# Designing a minibinder for a cyanovirin-N domain protein

The target is a cyanovirin-N domain protein from Nostocales.

Target sequence: MKQNLFNVIALLATSTLVGINNPANATPSNYQKSCNNISVFGNVLSANCSRTNGSFNKTSIVLRGIENINGTFKVTDPGKVSNYQFTCQNIRIRGNDLKAACKSRNGTLKWTSTVLQGIENINGVLKYSSSP

Starting binder sequence: DSKKEKKLEKLFKEAEKMLIKMMKKFKNNPKKSSILENMYNQYIRFKEEAKEGGFPYEVIKEYLLSMLIYLKELA

Predicted structure:
């Protein structure tokens, strides 16, 4: 245990505190840098992603951990298949930014967006970075 | 693979049957009926894209199973 943040770094511990507030798996997705034709159907992300040899591969992945909570995207259980699609409409993707109109508790639609976390292009295949 | 294709065909039939059943069950529940109508419209578009070869087997399987789980929870 420690502290100090001990180290004075500790001053920098404020920076570390920012890091502590970012769960280890909360890294913005980077696939958009090497994929094109990025699209989403419900909770399924698809793209045409470059392999290490320069050829392209059409790939898809089921998005995880995203729920609609009262009209707003929330990242909850990263192991759970996302279910927001059933209460959201006009679901779209721009790069790594997911946007939709989601139903709030009172039944109205609210526009919401979130940056997808942890998805990489590994040799032409979309994968979550924590996946072996 | 015709074995995987046959399994998907069965899963599509099962999911669609359950969705229609729940739409009938909650016909007079405006909140649940609205959700189910949205699910149906999305499901039809997903099914069309899947038939065009747009998704691999495991993605289609996971989508359909998650829809069935959600329908059970909605009940």
């Amino acid at each position: 245990m420690k502290q100090n943040l001990f180290n004075v770094i500790a001053l920098l511990a404020t920076s570390t505190l920012v890091g502590i507030n970012n769960p280890a798996n909360a890294t913005p997705s980077n696939y958009q840098k090497s994929c094109n034709n990025i699209s989403v159907f419900g909770n399924v992300l698809s793209a045409n992603c470059s392999r290490t040899n320069g050829s392209f591969n059409k790939t898809s992945i089921v998005l995880r951990g995203i729920e609609n909570i009262n009209g707003t995207f929330k990242v909850t259980d990263p192991g759970k298949v996302s279910n927001y699609q059933f209460t959201c409409q006009n679901i779209r993707i721009r790069g790594n930014d997911l946007k939709a109109a989601c139903k709030s508790r009172n039944g109205t639609l609210k526009w919401t967006s979130t940056v997808l976390q942890g998805i990489e292009n590994i040799n032409g295949v979309l994968k979550y970075s924590s996946s072996p | 693979d015709s074995k995987k294709e046959k399994k998907l065909e069965k899963l599509f039939k099962e999911a669609e049957k359950m969705l229609i059943k729940m739409m009938k069950k909650f016909k007079n529940n405006p909140k649940k009926s609205s959700i189910l109508e949205n699910m149906y419209n999305q499901y039809i578009r997903f099914k069309e894209e899947a038939k065009e070869g747009g998704f691999p087997y495991e993605v289609i399987k996971e989508y359909l199973l998650s829809m069935l789980i959600y329908l059970k929870e909605l009940a």

All structures and effects described here are model predictions, untested by experiment.

## Around the target's Phe86 and Phe41

If Y70F is made in the starting binder, is the result predicted to bind more strongly or more weakly? Neither; it is comparable. Both rings rest against the target's Phe86, so the hydroxyl appears to add little in this setting. The starting design remains the parent, the best design so far, on which each candidate is built.

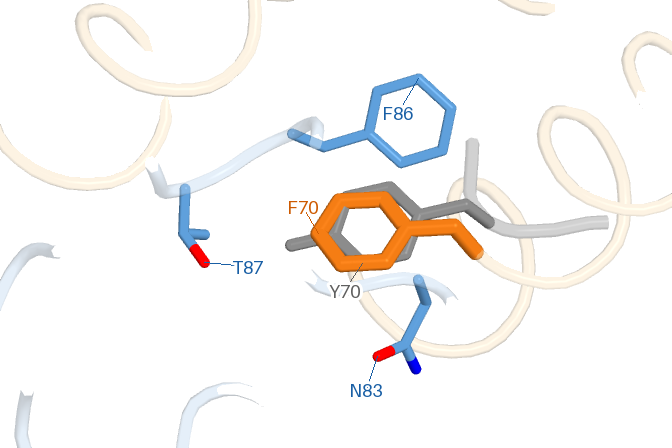
Y70F near the target's Asn83, Phe86 and Thr87, with the old side chain gray, the new one orange and target residues blue. These views use one predicted model apiece and draw its polar contacts as dashes; the text counts only contacts that most of the models share.

Does E49K do anything to predicted binding? Yes, it strengthens it. Glutamate and lysine both lie against the target's Phe41 from helix 2, while the binder's Gln42 stops nestling against the target's Gln85. A positive charge may suit an aromatic neighbor better than a negative one, but the contacts do not explain the gain. This candidate becomes the parent.

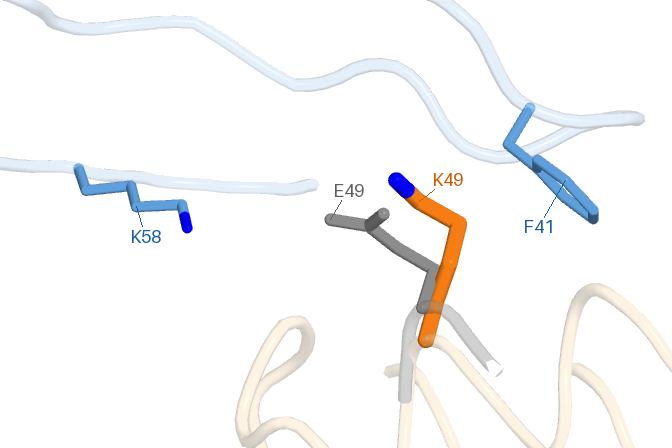
E49K with the target's Phe41 and Lys58.

Imagine a candidate that differs from the parent only by S34W, N38L and S66F. How would its predicted affinity compare? It is far lower, and no reliable binding arrangement emerges. In the parent, Ser34 hydrogen-bonds to the target's Lys103, Asn38 bonds to the backbone of its Phe86 and Cys88, and Ser66 touches its Val81. Larger, greasier side chains could forfeit those bonds or crowd the surface, though no single replacement can be blamed.

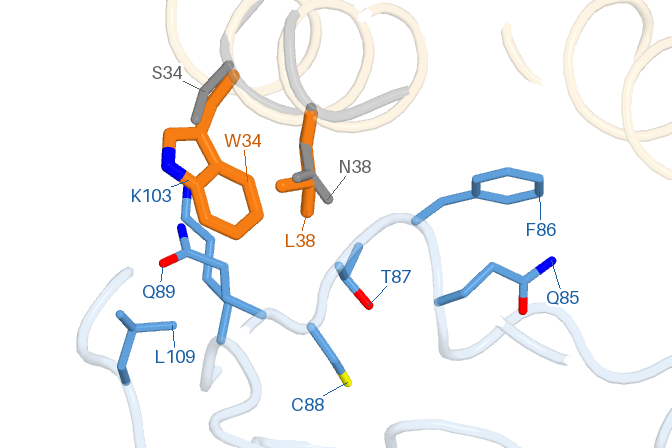
N38L and S34W laid onto the parent's pose, near the target's Phe86, Cys88 and Lys103.

True or false: the S66V candidate is predicted to bind less tightly than the parent. False; it binds more tightly in the model. Serine on helix 3 reaches only the target's Val81, whereas valine also meets Phe86. A compact nonpolar branch plausibly fills the space between them. Val66 is carried forward.

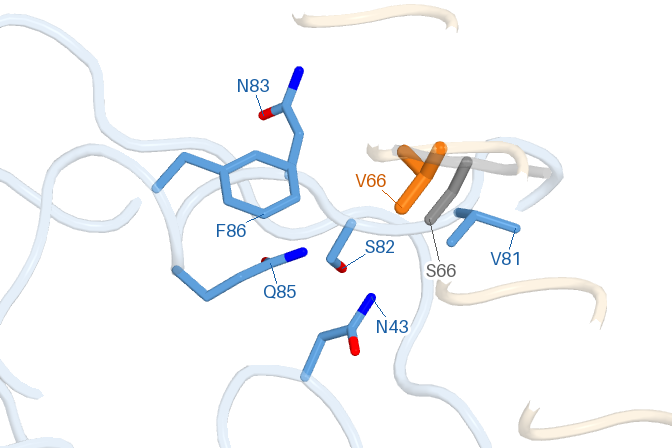
S66V among the target's Val81, Asn83 and Phe86.

## Along the binder's helices 2 and 3

Is the candidate with I35L, P56H and E62Y predicted to be worse at binding than the parent? Yes, far worse, and it cannot be placed convincingly on the target. The parent's Ile35 touches the target's Thr87, its loop residue Pro56 grazes the target's Ser60, and its Glu62 lies against the target's Val62. Tyrosine may be too bulky there, or the loop may need its rigid proline. The parent stays.

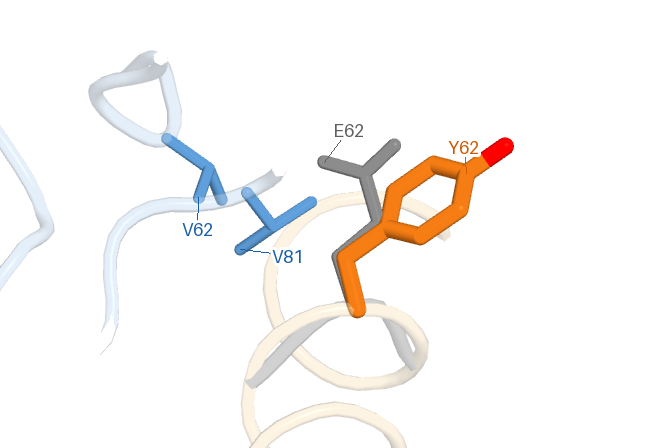
E62Y laid onto the parent's pose, beside the target's Val62 and Val81.

If I35L, R45Q and Y63F are made together, is the result expected to be a stronger or weaker binder? Stronger. Leu35 meets the target's Phe86 instead of Thr87, and Gln45 keeps arginine's contact with Phe41. Tyr63 only brushed the target, but Phe63 settles against Phe41. The binder's Glu62 also gains contact with Val81, while its Ser34 and Asn38 lose their hydrogen bonds to Lys103 and the Cys88 backbone.

Better packing around the target's aromatic rings may outweigh those bonds, although the credit cannot be divided. All three replacements enter the parent.

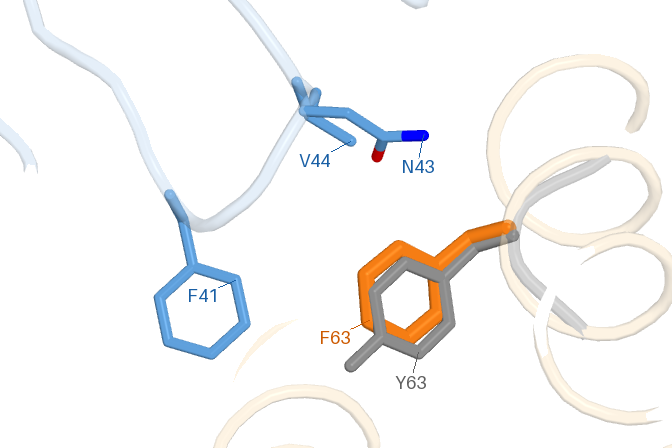
Y63F near the target's Phe41, Asn43 and Val44, with the old binder laid onto the new pose.

Do F46L, V59F and K72F together do anything to predicted binding? Yes, they weaken it greatly, leaving no dependable model of the complex. The parent's Phe46 leans on the target's Phe41, Lys72 touches the target's Leu5, and Val59 sits against its Val44, Ser60 and Val62. A ring may not fit where that valine does, but the other replacements could contribute. None is kept.

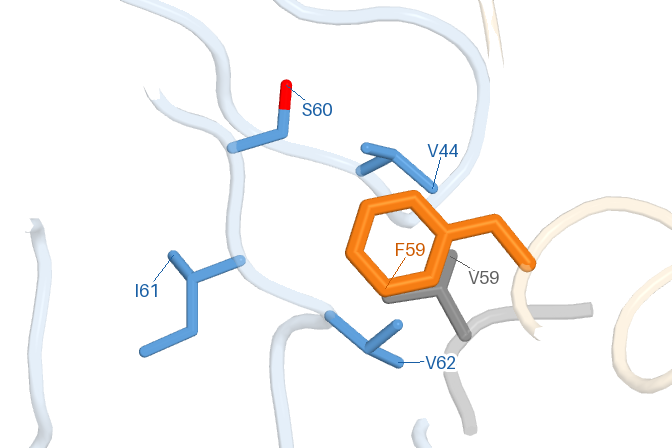
V59F beside the target's Val44, Ser60 and Val62.

## Facing the target's Val81, Asn83 and Arg64

Imagine the parent with V66F, I69S and Y70F. How would its computed affinity compare? It is much lower. Phe66 adds the target's Ser82 and Asn83 to valine's contacts, but Ser69 gives up isoleucine's contact with the target's Ile9. Phe70 keeps Phe86 and loses Asn83, which the parent's Tyr70 now reaches.

Elsewhere, the binder's Pro56 gains the target's Ser60, while Val59 leaves the target's Val62 and Phe63 leaves Phe41. The larger ring at 66 may disturb the fit of helix 3, though it is not tested alone. The parent is unchanged.

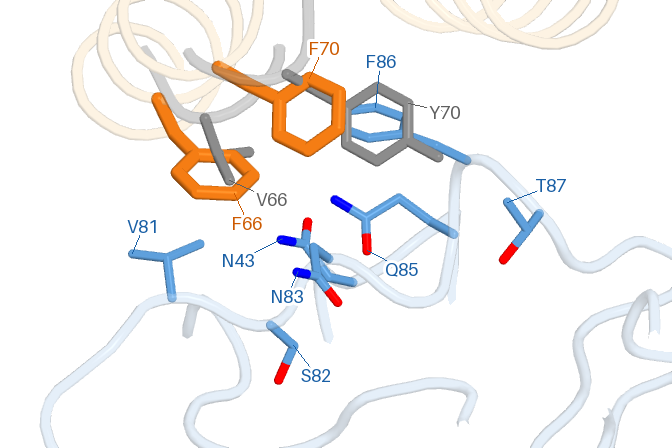
V66F and Y70F near the target's Val81, Ser82, Asn83 and Phe86.

True or false: the candidate with V66N, L68I and L71A is predicted to bind less tightly than the parent. False; modelled binding is roughly equal. Asn66 keeps the target's Val81 and trades Phe86 for hydrogen bonds to Asn83 and the Ser82 backbone, which may compensate. Binder positions 68 and 71 make no lasting target contact before or after, and Phe63 moves from the target's Phe41 to Val44. Without a gain, the parent stays.

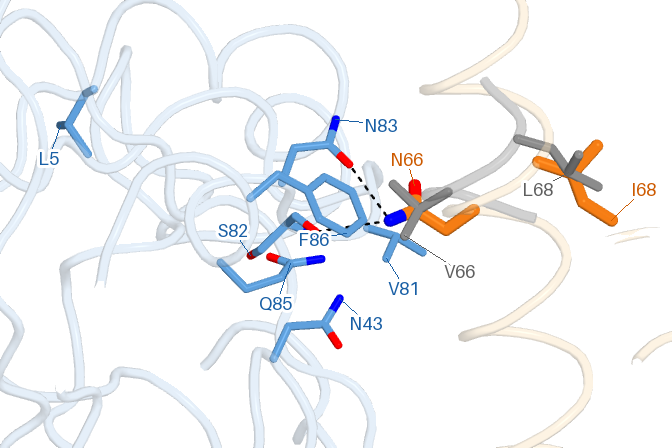
V66N and L68I with the target's Leu5, Val81, Ser82 and Asn83.

Is the candidate with E14D, M39Y and E62A predicted to bind worse than the parent? Yes, much worse. The parent's Glu62 forms a salt bridge with the target's Arg64 and touches Val81, while alanine merely skims the target's Val62. Tyr39 adds the target's Gln85 to methionine's Phe86 contact, and position 14 on helix 1 stays out of contact.

The binder also shifts. Its Asn38 and Gln42 bond to the target's Cys88 backbone, but Leu35 and Asn38 let go of Phe86, and Phe46 lets go of Phe41. Losing the salt bridge and enlarging residue 39 are both plausible causes. The candidate is set aside.

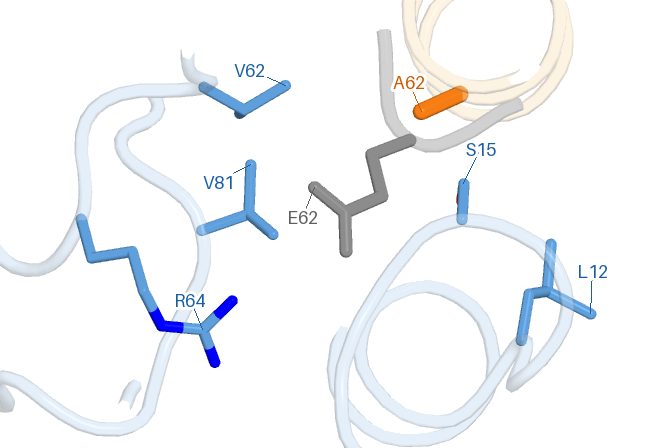
E62A near the target's Val62, Arg64 and Val81.

If K10H, E14R and Y70W are made, is the result predicted to be a stronger or weaker binder? Far weaker. Binder positions 10 and 14 have no steady hold on the target in either form. Trp70 retains the target's Phe86 but loses Asn83, while Leu35 slides from Phe86 to Thr87 and Phe63 leaves Phe41. Tryptophan's bulk may unsettle the packing, though effects within helix 1 cannot be excluded. The parent is retained.

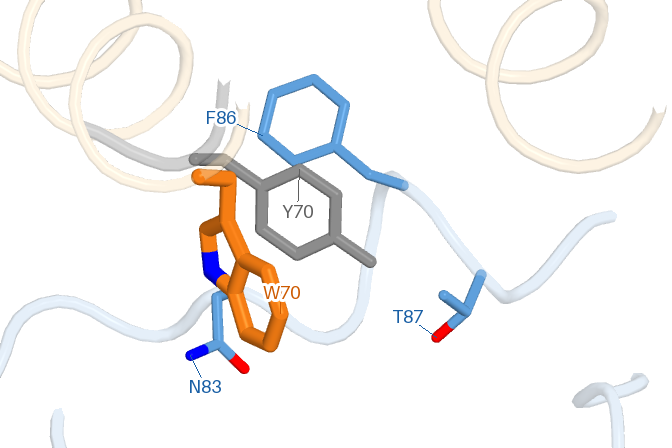
Y70W beside the target's Asn83, Phe86 and Thr87.

Do E14I, E62F and V66F together do anything to expected binding? Yes, they weaken it sharply, and no trustworthy placement is found. The parent's Glu14 is out of contact, but replacing Glu62 removes the charge paired with the target's Arg64. Two new rings, one helical turn apart, could also crowd the target's Val81. These replacements are dropped.

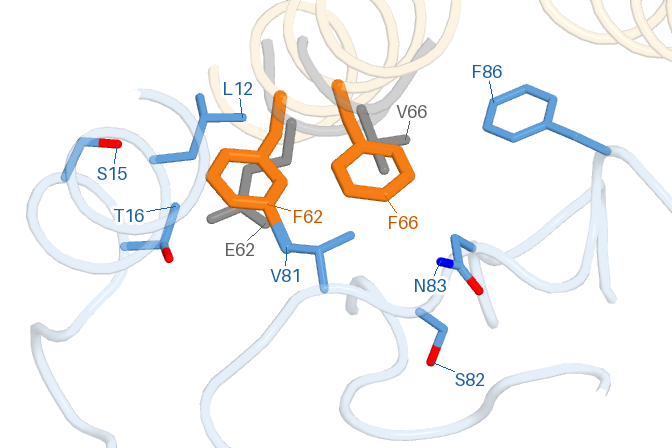
V66F and E62F near the target's Val81, Asn83 and Phe86.

## The Phe41 patch and the interface edges

Imagine a candidate that differs from the parent only by Q45L. How would its predicted affinity compare? It is far lower. Glutamine lies against the target's Phe41, as arginine did, but leucine hardly reaches it. The binder's Phe63 also loses Phe41 and Glu62 loses Val81, despite Ser34 regaining its bond to Lys103. This position seems to prefer a longer, polar-tipped side chain, so Gln45 stays.

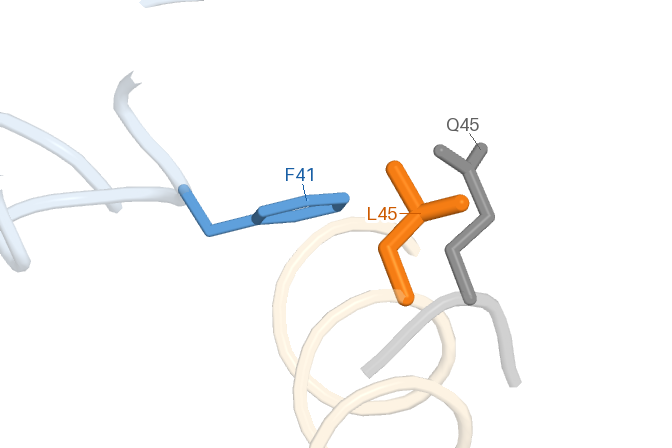
Q45L beside the target's Phe41.

True or false: the L68F candidate is predicted to bind less tightly than the parent. True, it binds less tightly in the model. Leucine has no persistent target contact, whereas phenylalanine reaches the target's Leu5. Meanwhile Phe63 parts from the target's Phe41, but that also happens in the neutral Asn66 candidate, so the contacts do not fully explain the decline. Leu68 remains.

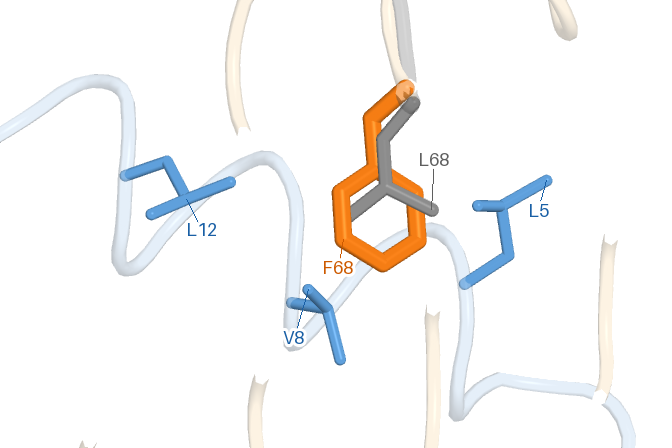
L68F near the target's Leu5, Val8 and Leu12, with the old binder laid onto the new pose.

Is the candidate with E14Y, L35G and L65A expected to bind worse than the parent? Yes, by a wide margin. Gly35 loses leucine's contact with the target's Phe86, Ala65 loses a faint one with the target's Val8, and position 14 still makes none. The binder's Phe63 and Tyr70 also release Phe41 and Asn83, respectively. Glycine removes a packing side chain and tends to loosen helices, making it a likely contributor. The parent stands.

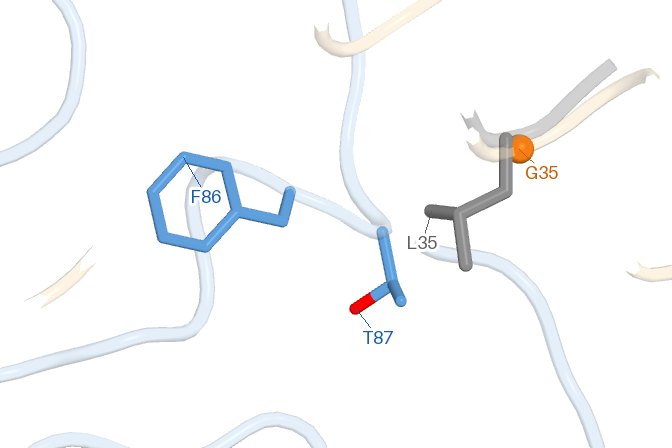
L35G beside the target's Phe86 and Thr87.

If Q42L, F55Y and I60Q are made, is the result predicted to be a stronger or weaker binder? Stronger. The parent's Gln42 hydrogen-bonds to the target's Gln85 backbone, whereas Leu42 fits against Phe41, Gln85 and Phe86. Tyr55 preserves the loop's contact with the target's Val44, and binder position 60 remains out of contact. A leucine spanning both target rings is the likeliest explanation, though it is not isolated. All three replacements are kept.

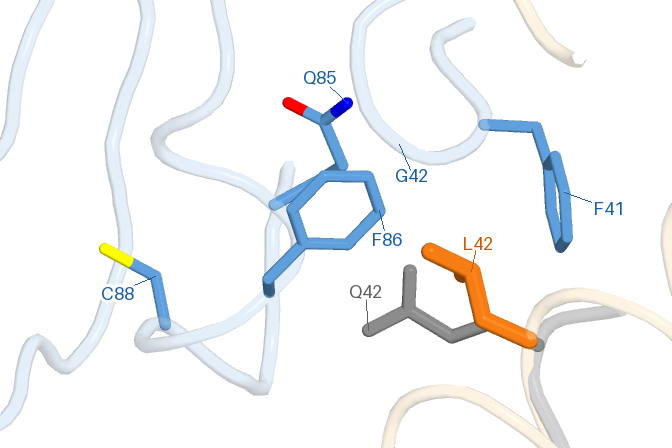
Q42L among the target's Phe41, Gln85 and Phe86.

## What this target wants from a binder

The best design combines I35L, Q42L, R45Q, E49K, F55Y, I60Q, Y63F and S66V. It is predicted to bind far better than the starting design, with a confidently modelled interface.

Final binder sequence: DSKKEKKLEKLFKEAEKMLIKMMKKFKNNPKKSSLLENMYNLYIQFKEKAKEGGYPYEVQKEFLLVMLIYLKELA

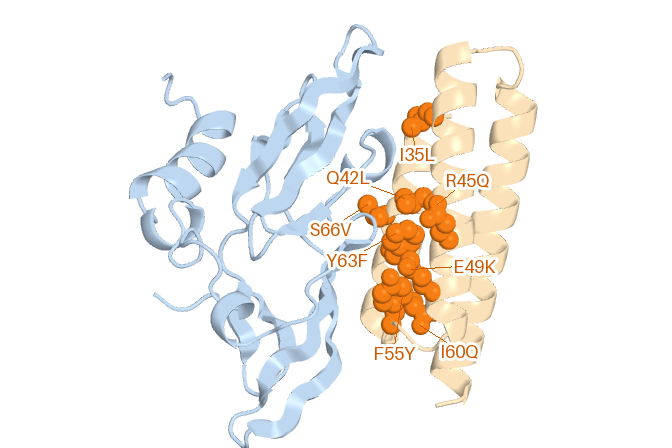
The whole final complex, with the target pale blue, the binder pale orange and side chains that differ from the start as orange spheres.

The predictions favor close packing around two target rings. Phe86 takes the binder's nonpolar Leu35, Met39, Val66 and Met67, plus a tyrosine-sized ring at 70. Phe41 takes aromatic Phe46 and Phe63 alongside the long, polar-tipped Gln45 and Lys49. Leu42 connects the two patches.

Nearby, the predictions favor a ring at binder position 55 against the target's Val44, a compact valine at 59, and glutamate at 62 to pair with the target's Arg64. Position 66 appears to suit a modest side chain, either valine or a hydrogen-bonding asparagine.

Leucine at 45 and phenylalanine at 68 each lower predicted binding on their own. Rings at 59, 62 or 66, alanine at 62, tryptophan at 70 and glycine at 35 also look worth avoiding, although the evidence against them comes only from combined replacements.